Interviewer: How does a small helical protein hold on to a surface that mixes greasy side chains with charged ones? That is the problem posed by this site on PilT, a bacterial protein annotated as a twitching motility protein.

The target sequence is: MRLLLDTCTFLWAVAEPARLSDKARAALADTGNEVHLSAISAWEIAVKQARGHLDLSEPAAQYVPKYRETLQLLELPLDEASVLQVARLPRAHKDPFDRMLVCQAITHGLAIVTPDPLIVQYPIGIVW

The starting binder, a 64-residue minibinder, is: GSSDADDLETVRELLRAFQDLLEEFYRLAGSGSMTPEEVERYFEEMEDLADALFEAAEELARRS

This is the structural model for those sequences.
Amino acid sequence: MRLLLDTCTFLWAVAEPARLSDKARAALADTGNEVHLSAISAWEIAVKQARGHLDLSEPAAQYVPKYRETLQLLELPLDEASVLQVARLPRAHKDPFDRMLVCQAITHGLAIVTPDPLIVQYPIGIVW
Amino acid sequence: GSSDADDLETVRELLRAFQDLLEEFYRLAGSGSMTPEEVERYFEEMEDLADALFEAAEELARRS
């Protein structure tokens, strides 16, 4: 499977794997899967840490690449094709960063590993 | 008229600015040199760019 983690799934996979569903854990453990982490998630982690809203064992700029490598995740940059996809989304979700994540998933044919009920409502594959 | 080409160029300019700011913020956060005021300013700029980027992309789609 070709997968995209949301930000909270990445954080739990690193520090609190018991909070992952059985399906999410199995998907991350399967070496036949291509699992991506968005550049948007890397930024969100850095911002939350810098604002004191997220407690990490080290600075986000070191934490994210380290655990992306440990979990064998592929980095997914934000591209023009993904941004142009936004017009095909319902406007119910106001968080632009979640909308960016959904657009990347549609554009690149990825299923999102997330429990977030707002993301589950989009016409994309979900793993949880 | 020329608004579709202008709208697409606006999307490309905003995306480039967003990507540049994202890379700059990530590098500065890694260095540990940012003040709380600087962090908040970068966050507000990133949110504003993201909102502007999607508004430009939606406008382009509406006109095409």
């Amino acid at each position: 499977m070709r997968l995209l983690l949301d930000t909270c799934t990445f954080l739990w996979a690193v520090a609190e794997p018991a909070r992952l569903s059985d399906k999410a854990r199995a998907a991350l453990a399967d070496t036949g899967n291509e699992v991506h982490l968005s550049a948007i998630s890397a930024w969100e982690i850095a911002v939350k840490q810098a604002r004191g809203h997220l407690d990490l064992s080290e600075p986000a700029a070191q934490y994210v690449p380290k655990y992306r490598e440990t979990l064998q995740l592929l980095e997914l940059p934000l591209d023009e094709a993904s941004v142009l996809q936004v017009a095909r989304l319902p406007r119910a979700h106001k968080d632009p960063f979640d909308r960016m994540l959904v657009c990347q998933a549609i554009t690149h044919g990825l299923a999102i590993v997330t429990p977030d009920p707002l993301i589950v409502q989009y016409p994309i594959g979900i793993v949880w | 008229g020329s608004s579709d080409a202008d709208d697409l160029e606006t999307v490309r300019e905003l995306l480039r600015a967003f990507q540049d700011l994202l890379e700059e913020f990530y590098r500065l956060a890694g260095s540990g040199s940012m003040t709380p005021e600087e962090v908040e300013r970068y966050f507000e700029e990133m949110e504003d760019l993201a909102d502007a980027l999607f508004e430009a992309a939606e406008e382009l789609a509406r006109r095409s």

Designer: Its two helices must bury hydrophobic surface without leaving polar groups stranded. The structures and outcomes here are computed predictions, plausible but unverified by measurement. Each mutant is compared with the baseline, meaning the best design so far.

Interviewer: The first mutant has glycine in place of the binder's Val11, which only grazes target Val83 and Leu84. Is it worth pursuing?

Designer: No, it is predicted to bind far worse, and no reliable bound arrangement emerges. Such slight contacts hardly explain that. Glycine may destabilize the first helix or leave a gap in the binder's own packing.

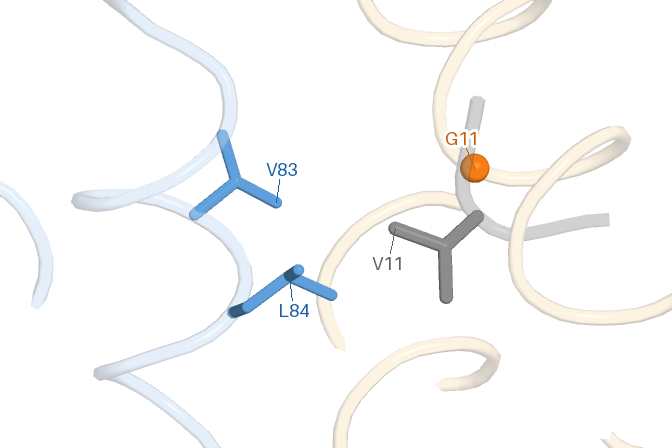
Glycine in place of Val11 near target Val83 and Leu84, with the old side chain gray, the new one orange and target residues blue. Each close-up shows one of several predicted models, with close polar atoms joined by dashes; only those that persist from model to model count as bonds in the text.

Interviewer: Take methionine in place of Gly30 and proline in place of Leu60. The glycine brushes target Ala61 and Gln62, and the leucine brushes target Leu84. Does the grip weaken or strengthen?

Designer: The predicted grip weakens. Met30 rests against Ala61 and Gln62, and binder Leu8 picks up Leu84, but Pro60 makes no lasting contact. Proline disrupts helices, so it is the likelier culprit, though the changes are not separated.

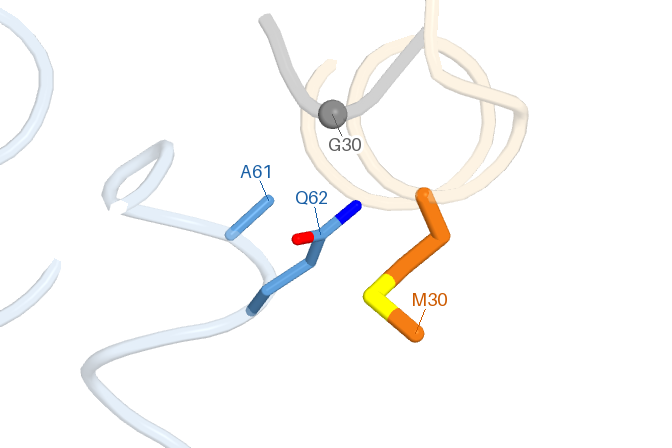
Methionine in place of Gly30, beside target Ala61 and Gln62.

Interviewer: Consider leucine in place of Phe25 and isoleucine in place of Phe54. Phe25 lies against target Trp43, Ala46 and Val47, and Phe54 against target Val86, Pro96, Arg99 and Met100. Better binder, worse or equivalent?

Designer: About equivalent in the model. Leu25 retains only Trp43, and Ile54 loses Arg99. Meanwhile binder Leu22 takes over target Ile40 from binder Phe18, and binder Ala29 reaches target Ala46. That repacking may compensate for the missing rings.

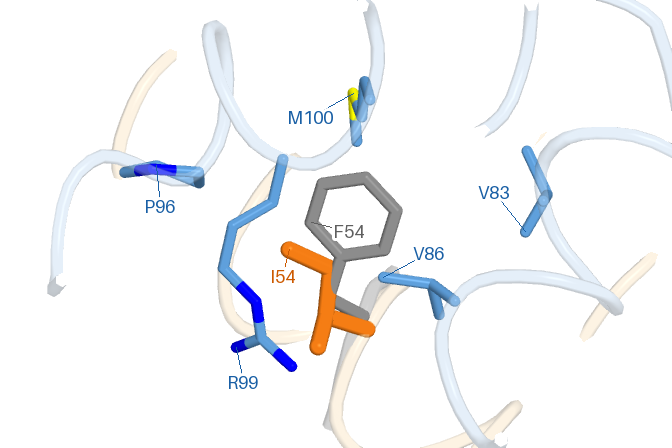
Isoleucine in place of Phe54, among target Val83, Val86, Pro96, Arg99 and Met100.

Interviewer: What about tyrosine in place of Leu53, which touches target Val83, with valine in place of Phe54, in its pocket by target Val86 and Met100? Does this bind less or more avidly?

Designer: Far less avidly, by prediction, with no dependable placement on the target. Tyrosine may be too bulky and polar beside Val83, while valine is short and a poor helix former. Either could be responsible.

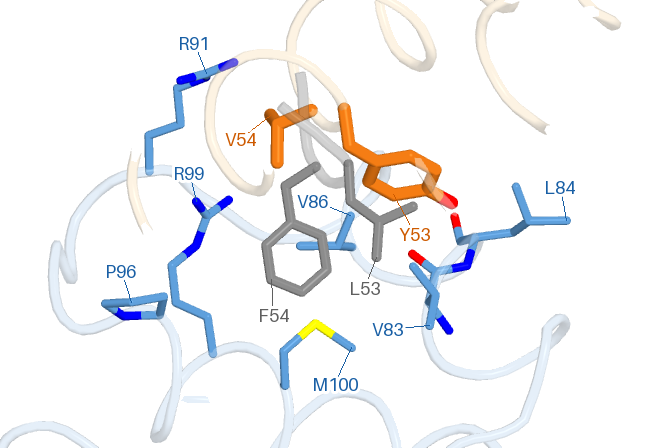
Tyrosine in place of Leu53 and valine in place of Phe54, near target Val83, Val86, Pro96 and Met100.

Interviewer: Suppose we have alanine in place of Glu40, which forms a salt bridge with target Arg51, and arginine in place of Leu53, the neighbor of target Val83. Does the modelled complex tighten or loosen?

Designer: It loosens greatly, and the model cannot place the binder with confidence. Alanine cannot form the salt bridge, and arginine brings a charge to a hydrophobic patch. Burying that charge is probably costly, but the blame cannot be divided.

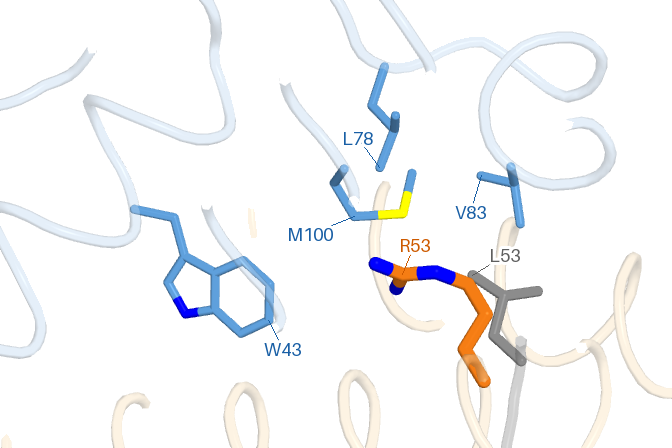
Arginine in place of Leu53, near target Trp43, Leu78, Val83 and Met100.

Interviewer: Now arginine in place of Leu8, which skims target Glu80 and Leu84, and tyrosine in place of Met46, which leans on target Trp43. Is this worth pursuing?

Designer: Not for binding, which is predicted to stay about the same. Arg8 forms a salt bridge with Glu80, Tyr46 touches Trp43 and target Phe97, and binder Ala57 reaches Leu84. Added contacts need not pay, perhaps because polar groups must shed water to make them.

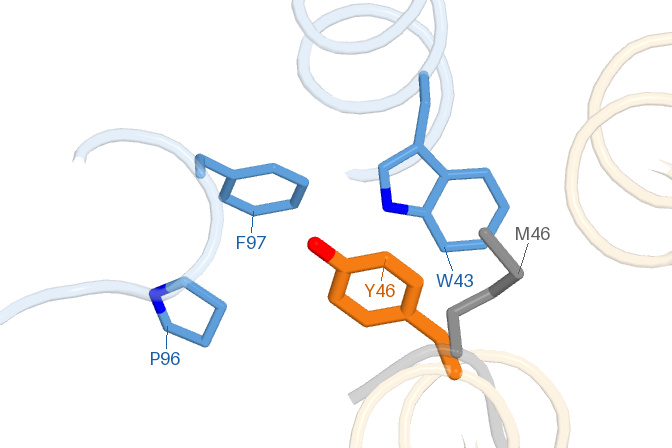
Tyrosine in place of Met46, beside target Trp43, Pro96 and Phe97.

Interviewer: Take serine in place of Leu15, which sits against target Leu78 and Glu80, and tryptophan in place of Phe54, which contacts target Val86, Pro96, Arg99 and Met100. What happens to the grip?

Designer: It is predicted to weaken sharply, leaving no trustworthy bound structure. Serine gives up hydrophobic bulk on one helix, while tryptophan may overfill the pocket facing the other. Either might suffice.

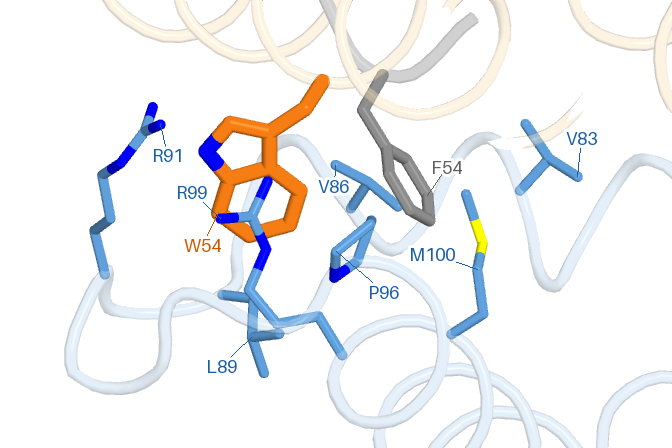
Tryptophan in place of Phe54, surrounded by target Val86, Arg91, Pro96, Arg99 and Met100.

Interviewer: How do you rate phenylalanine in place of Tyr26, which contacts target Ala42 and Ala61, with methionine in place of Leu53, next to target Val83?

Designer: A better binder in the model, so it becomes the baseline. Phe26 adds target Ala46 and Ala60, Met53 keeps Val83, and binder Leu8, Val11 and Ala57 settle against target Leu84. Losing the hydroxyl may suit that alanine-rich patch, and flexible methionine may ease the fit. Neither change earns the credit alone.

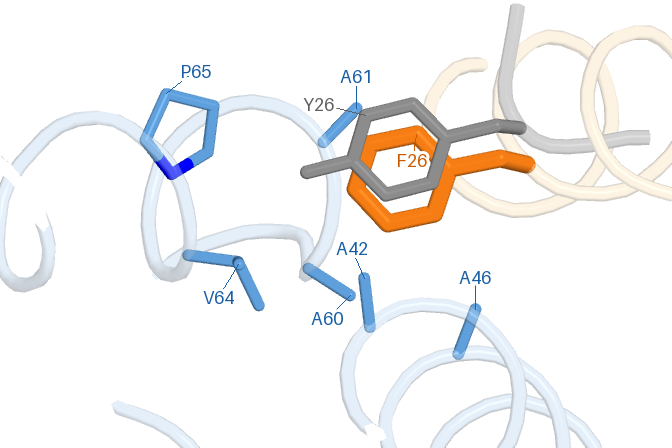
Phenylalanine in place of Tyr26, near target Ala42, Ala46, Ala60, Ala61 and Pro65.

Interviewer: Next comes valine in place of Gln19, which hydrogen bonds to the backbone of target Leu78, and glutamine in place of Glu40, the partner of target Arg51. Less avid or more?

Designer: Much less avid, in the prediction. Val19 scarcely reaches Leu78, and Gln40 offers Arg51 a hydrogen bond without the charge. Binder Phe18, Ala50 and Phe54 also lose some hydrophobic contacts. Since valine cannot replace the bond to the backbone, that loss may help unseat the binder.

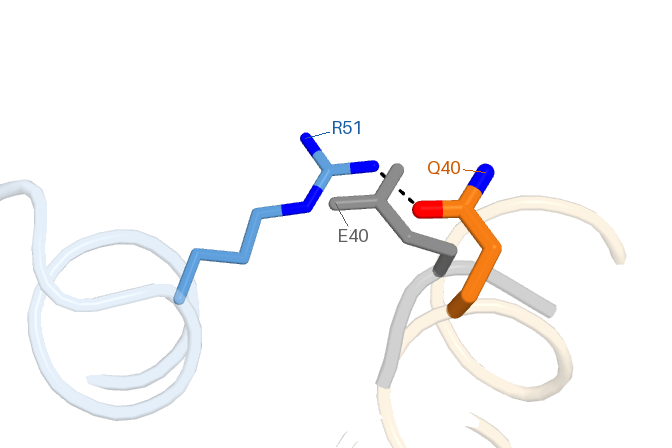
Glutamine in place of Glu40, facing target Arg51.

Interviewer: Consider leucine in place of both Phe43 and Phe54. The former touches target Trp43, Val47 and Arg51, and the latter target Val83, Val86, Pro96, Arg99 and Met100. Tighter or looser?

Designer: The modelled complex tightens, and both leucines join the baseline. Leu43 meets target Ala46 and Val47, while Leu54 keeps just Val86 and Met100. Binder Phe18 trades target Phe97 and Met100 for Trp43, which binder Phe25 releases. Binder Phe26 reaches target Pro65, and the backbone of binder Gly30 hydrogen bonds to target Gln62. Together the smaller side chains seem to let the helices seat differently.

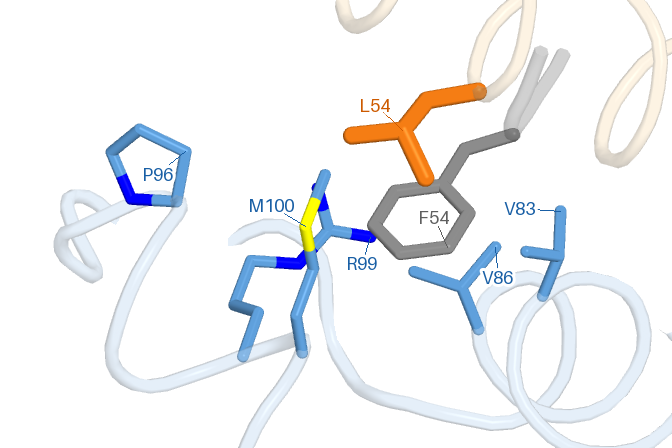
Leucine in place of Phe54, near target Val83, Val86, Pro96, Arg99 and Met100.

Interviewer: Is it worth pursuing asparagine in place of Gly1 and alanine in place of Glu23? Neither original residue steadily touches the target.

Designer: Not for binding, where the prediction hardly moves. The replacements also make no steady contact, which probably explains it.

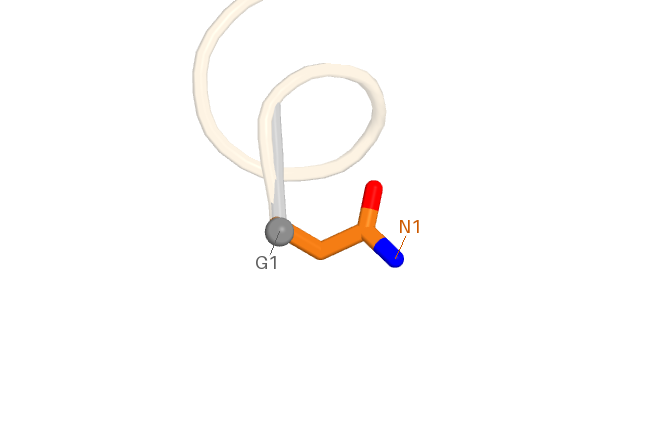
Asparagine in place of Gly1, with no target residue close enough to draw.

Interviewer: Does leucine in place of Met46, which rests on target Trp43, weaken or strengthen the grip?

Designer: It strengthens the predicted grip and is carried forward, and this time the credit belongs to one change. Leu46 touches the same tryptophan, so the contacts alone give no explanation. Leucine may fit the ring more snugly, with less flexibility to lose on binding.

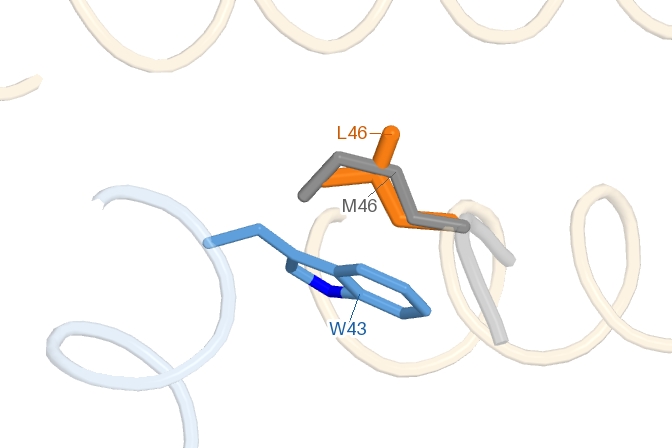
Leucine in place of Met46, against target Trp43.

Interviewer: Evaluate leucine in place of Glu40 and methionine in place of Glu58. Glu40 now only grazes target Ala50, while Glu58 touches target Ala87 and forms salt bridges with target Arg91 and Arg99.

Designer: Roughly equivalent, as computed, so the baseline stands. Leu40 lies against Ala50, and Met58 against target Val86 and Ala87. Hydrophobic contact may offset the lost salt bridges. Glu40 has already left target Arg51 in this baseline, so its charge may matter little now.

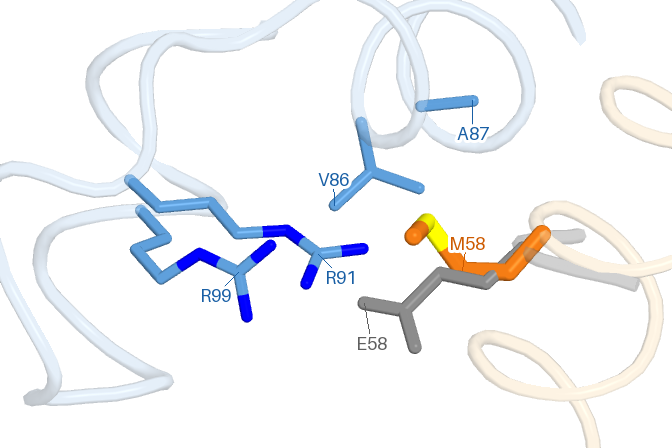
Methionine in place of Glu58, near target Val86, Ala87, Arg91 and Arg99.

Interviewer: With arginine in place of Thr10, which has no lasting target contact, is binding less or more avid?

Designer: About equally avid, by prediction. Arg10 finds no target partner either, so its charge apparently adds nothing.

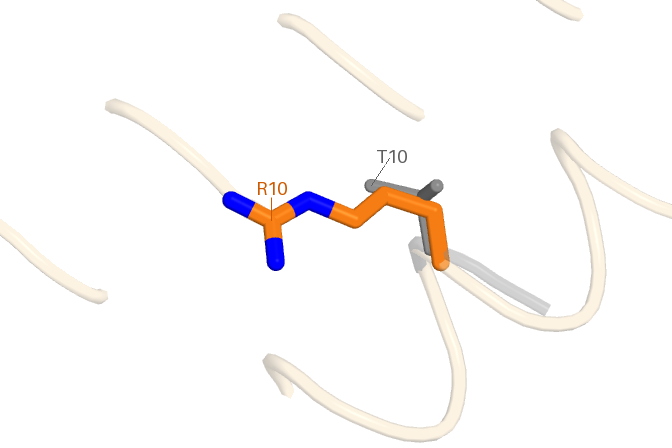
Arginine in place of Thr10, with no target residue near enough to show.

Interviewer: Take leucine in place of Glu47, which now forms the salt bridge with target Arg51, and phenylalanine in place of Leu54, which touches target Val86 and Met100. Does the modelled complex tighten or loosen?

Designer: It loosens considerably. Leu47 contacts target Trp43 instead of Arg51, Phe54 gains no new partner, and binder Phe26 loses target Pro65. The broken salt bridge may hurt, as may the larger ring. Phe54 is tolerated in earlier baselines, so any crowding would depend on its surroundings.

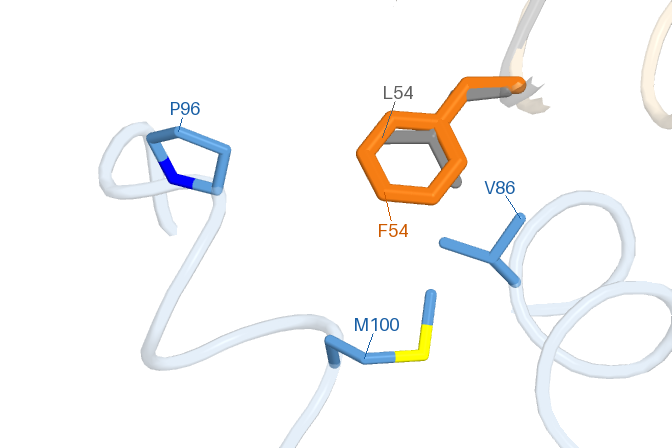
Phenylalanine in place of Leu54, beside target Val86, Pro96 and Met100.

Interviewer: What of arginine in place of Asp6 and serine in place of Thr35, both without steady target contacts? Worth pursuing?

Designer: Not for binding, which is predicted to be essentially unchanged. Both replacements stay off the interface, so even the charge reversal seems to go unnoticed.

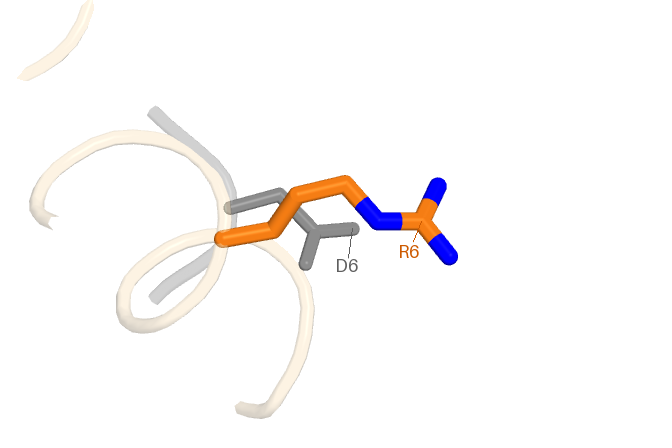
Arginine in place of Asp6, with no target residue within drawing distance.

Interviewer: And tyrosine in place of Phe25, which touches target Ala46, with glycine in place of Val39, which brushes target Ala50? Weaker grip or stronger?

Designer: Neither, as the predicted grip is about the same. Tyr25 keeps Ala46, binder Phe26 also reaches it, and Gly39 has no steady contact. This edge of the interface appears forgiving.

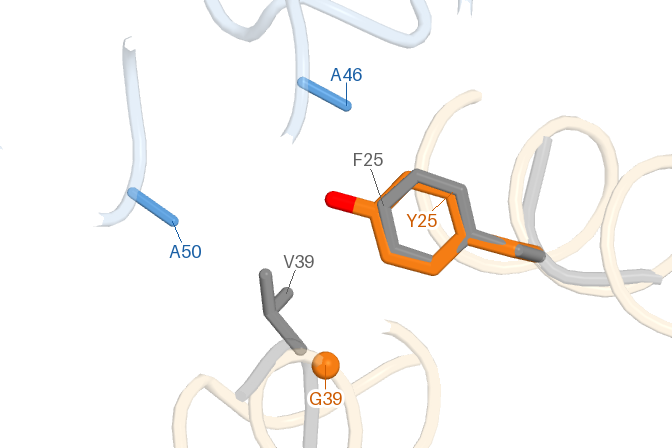
Tyrosine in place of Phe25 and glycine in place of Val39, near target Ala46 and Ala50.

Interviewer: Which design is best overall?

Designer: The one carrying Phe26, Leu43, Leu46, Met53 and Leu54. It is predicted to bind far better than the start, with a confidently modelled interface.

Its sequence is: GSSDADDLETVRELLRAFQDLLEEFFRLAGSGSMTPEEVERYLEELEDLADAMLEAAEELARRS

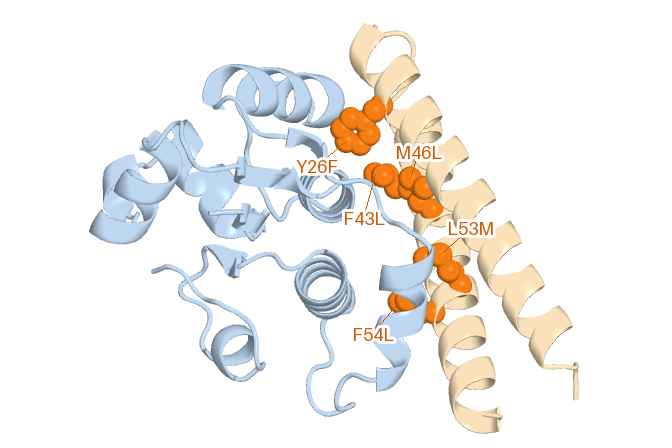
The whole final complex, with the target pale blue, the binder pale orange and the side chains that differ from the start as orange spheres.

Interviewer: So what does this target want from a binder?

Designer: The predictions favor a hydrophobic face with moderately sized side chains on the second helix: Leu46 on target Trp43, Leu43 by target Val47, Met53 by target Leu78 and Val83, and Leu54 by target Val86 and Met100. Of these, only Leu46 shows its benefit alone. On the first helix, Leu15, Phe18 and Leu22 cover the stretch from target Val83 to Trp43, and Phe26 suits the patch around target Ala42 and Ala61.

The favored design also has polar partners: binder Gln19 for the backbone of target Leu78, binder Glu47 for target Arg51, and binder Arg12 for target Glu80. The salt bridges of binder Glu58 look replaceable.

The predictions argue against glycine at binder position 11. More tentatively, since these changes come in pairs, they discourage proline at 60, serine at 15, tyrosine or arginine at 53, valine or tryptophan at 54, and removing the polar side chains at 19 and 47. Changes away from the interface bring no predicted gain.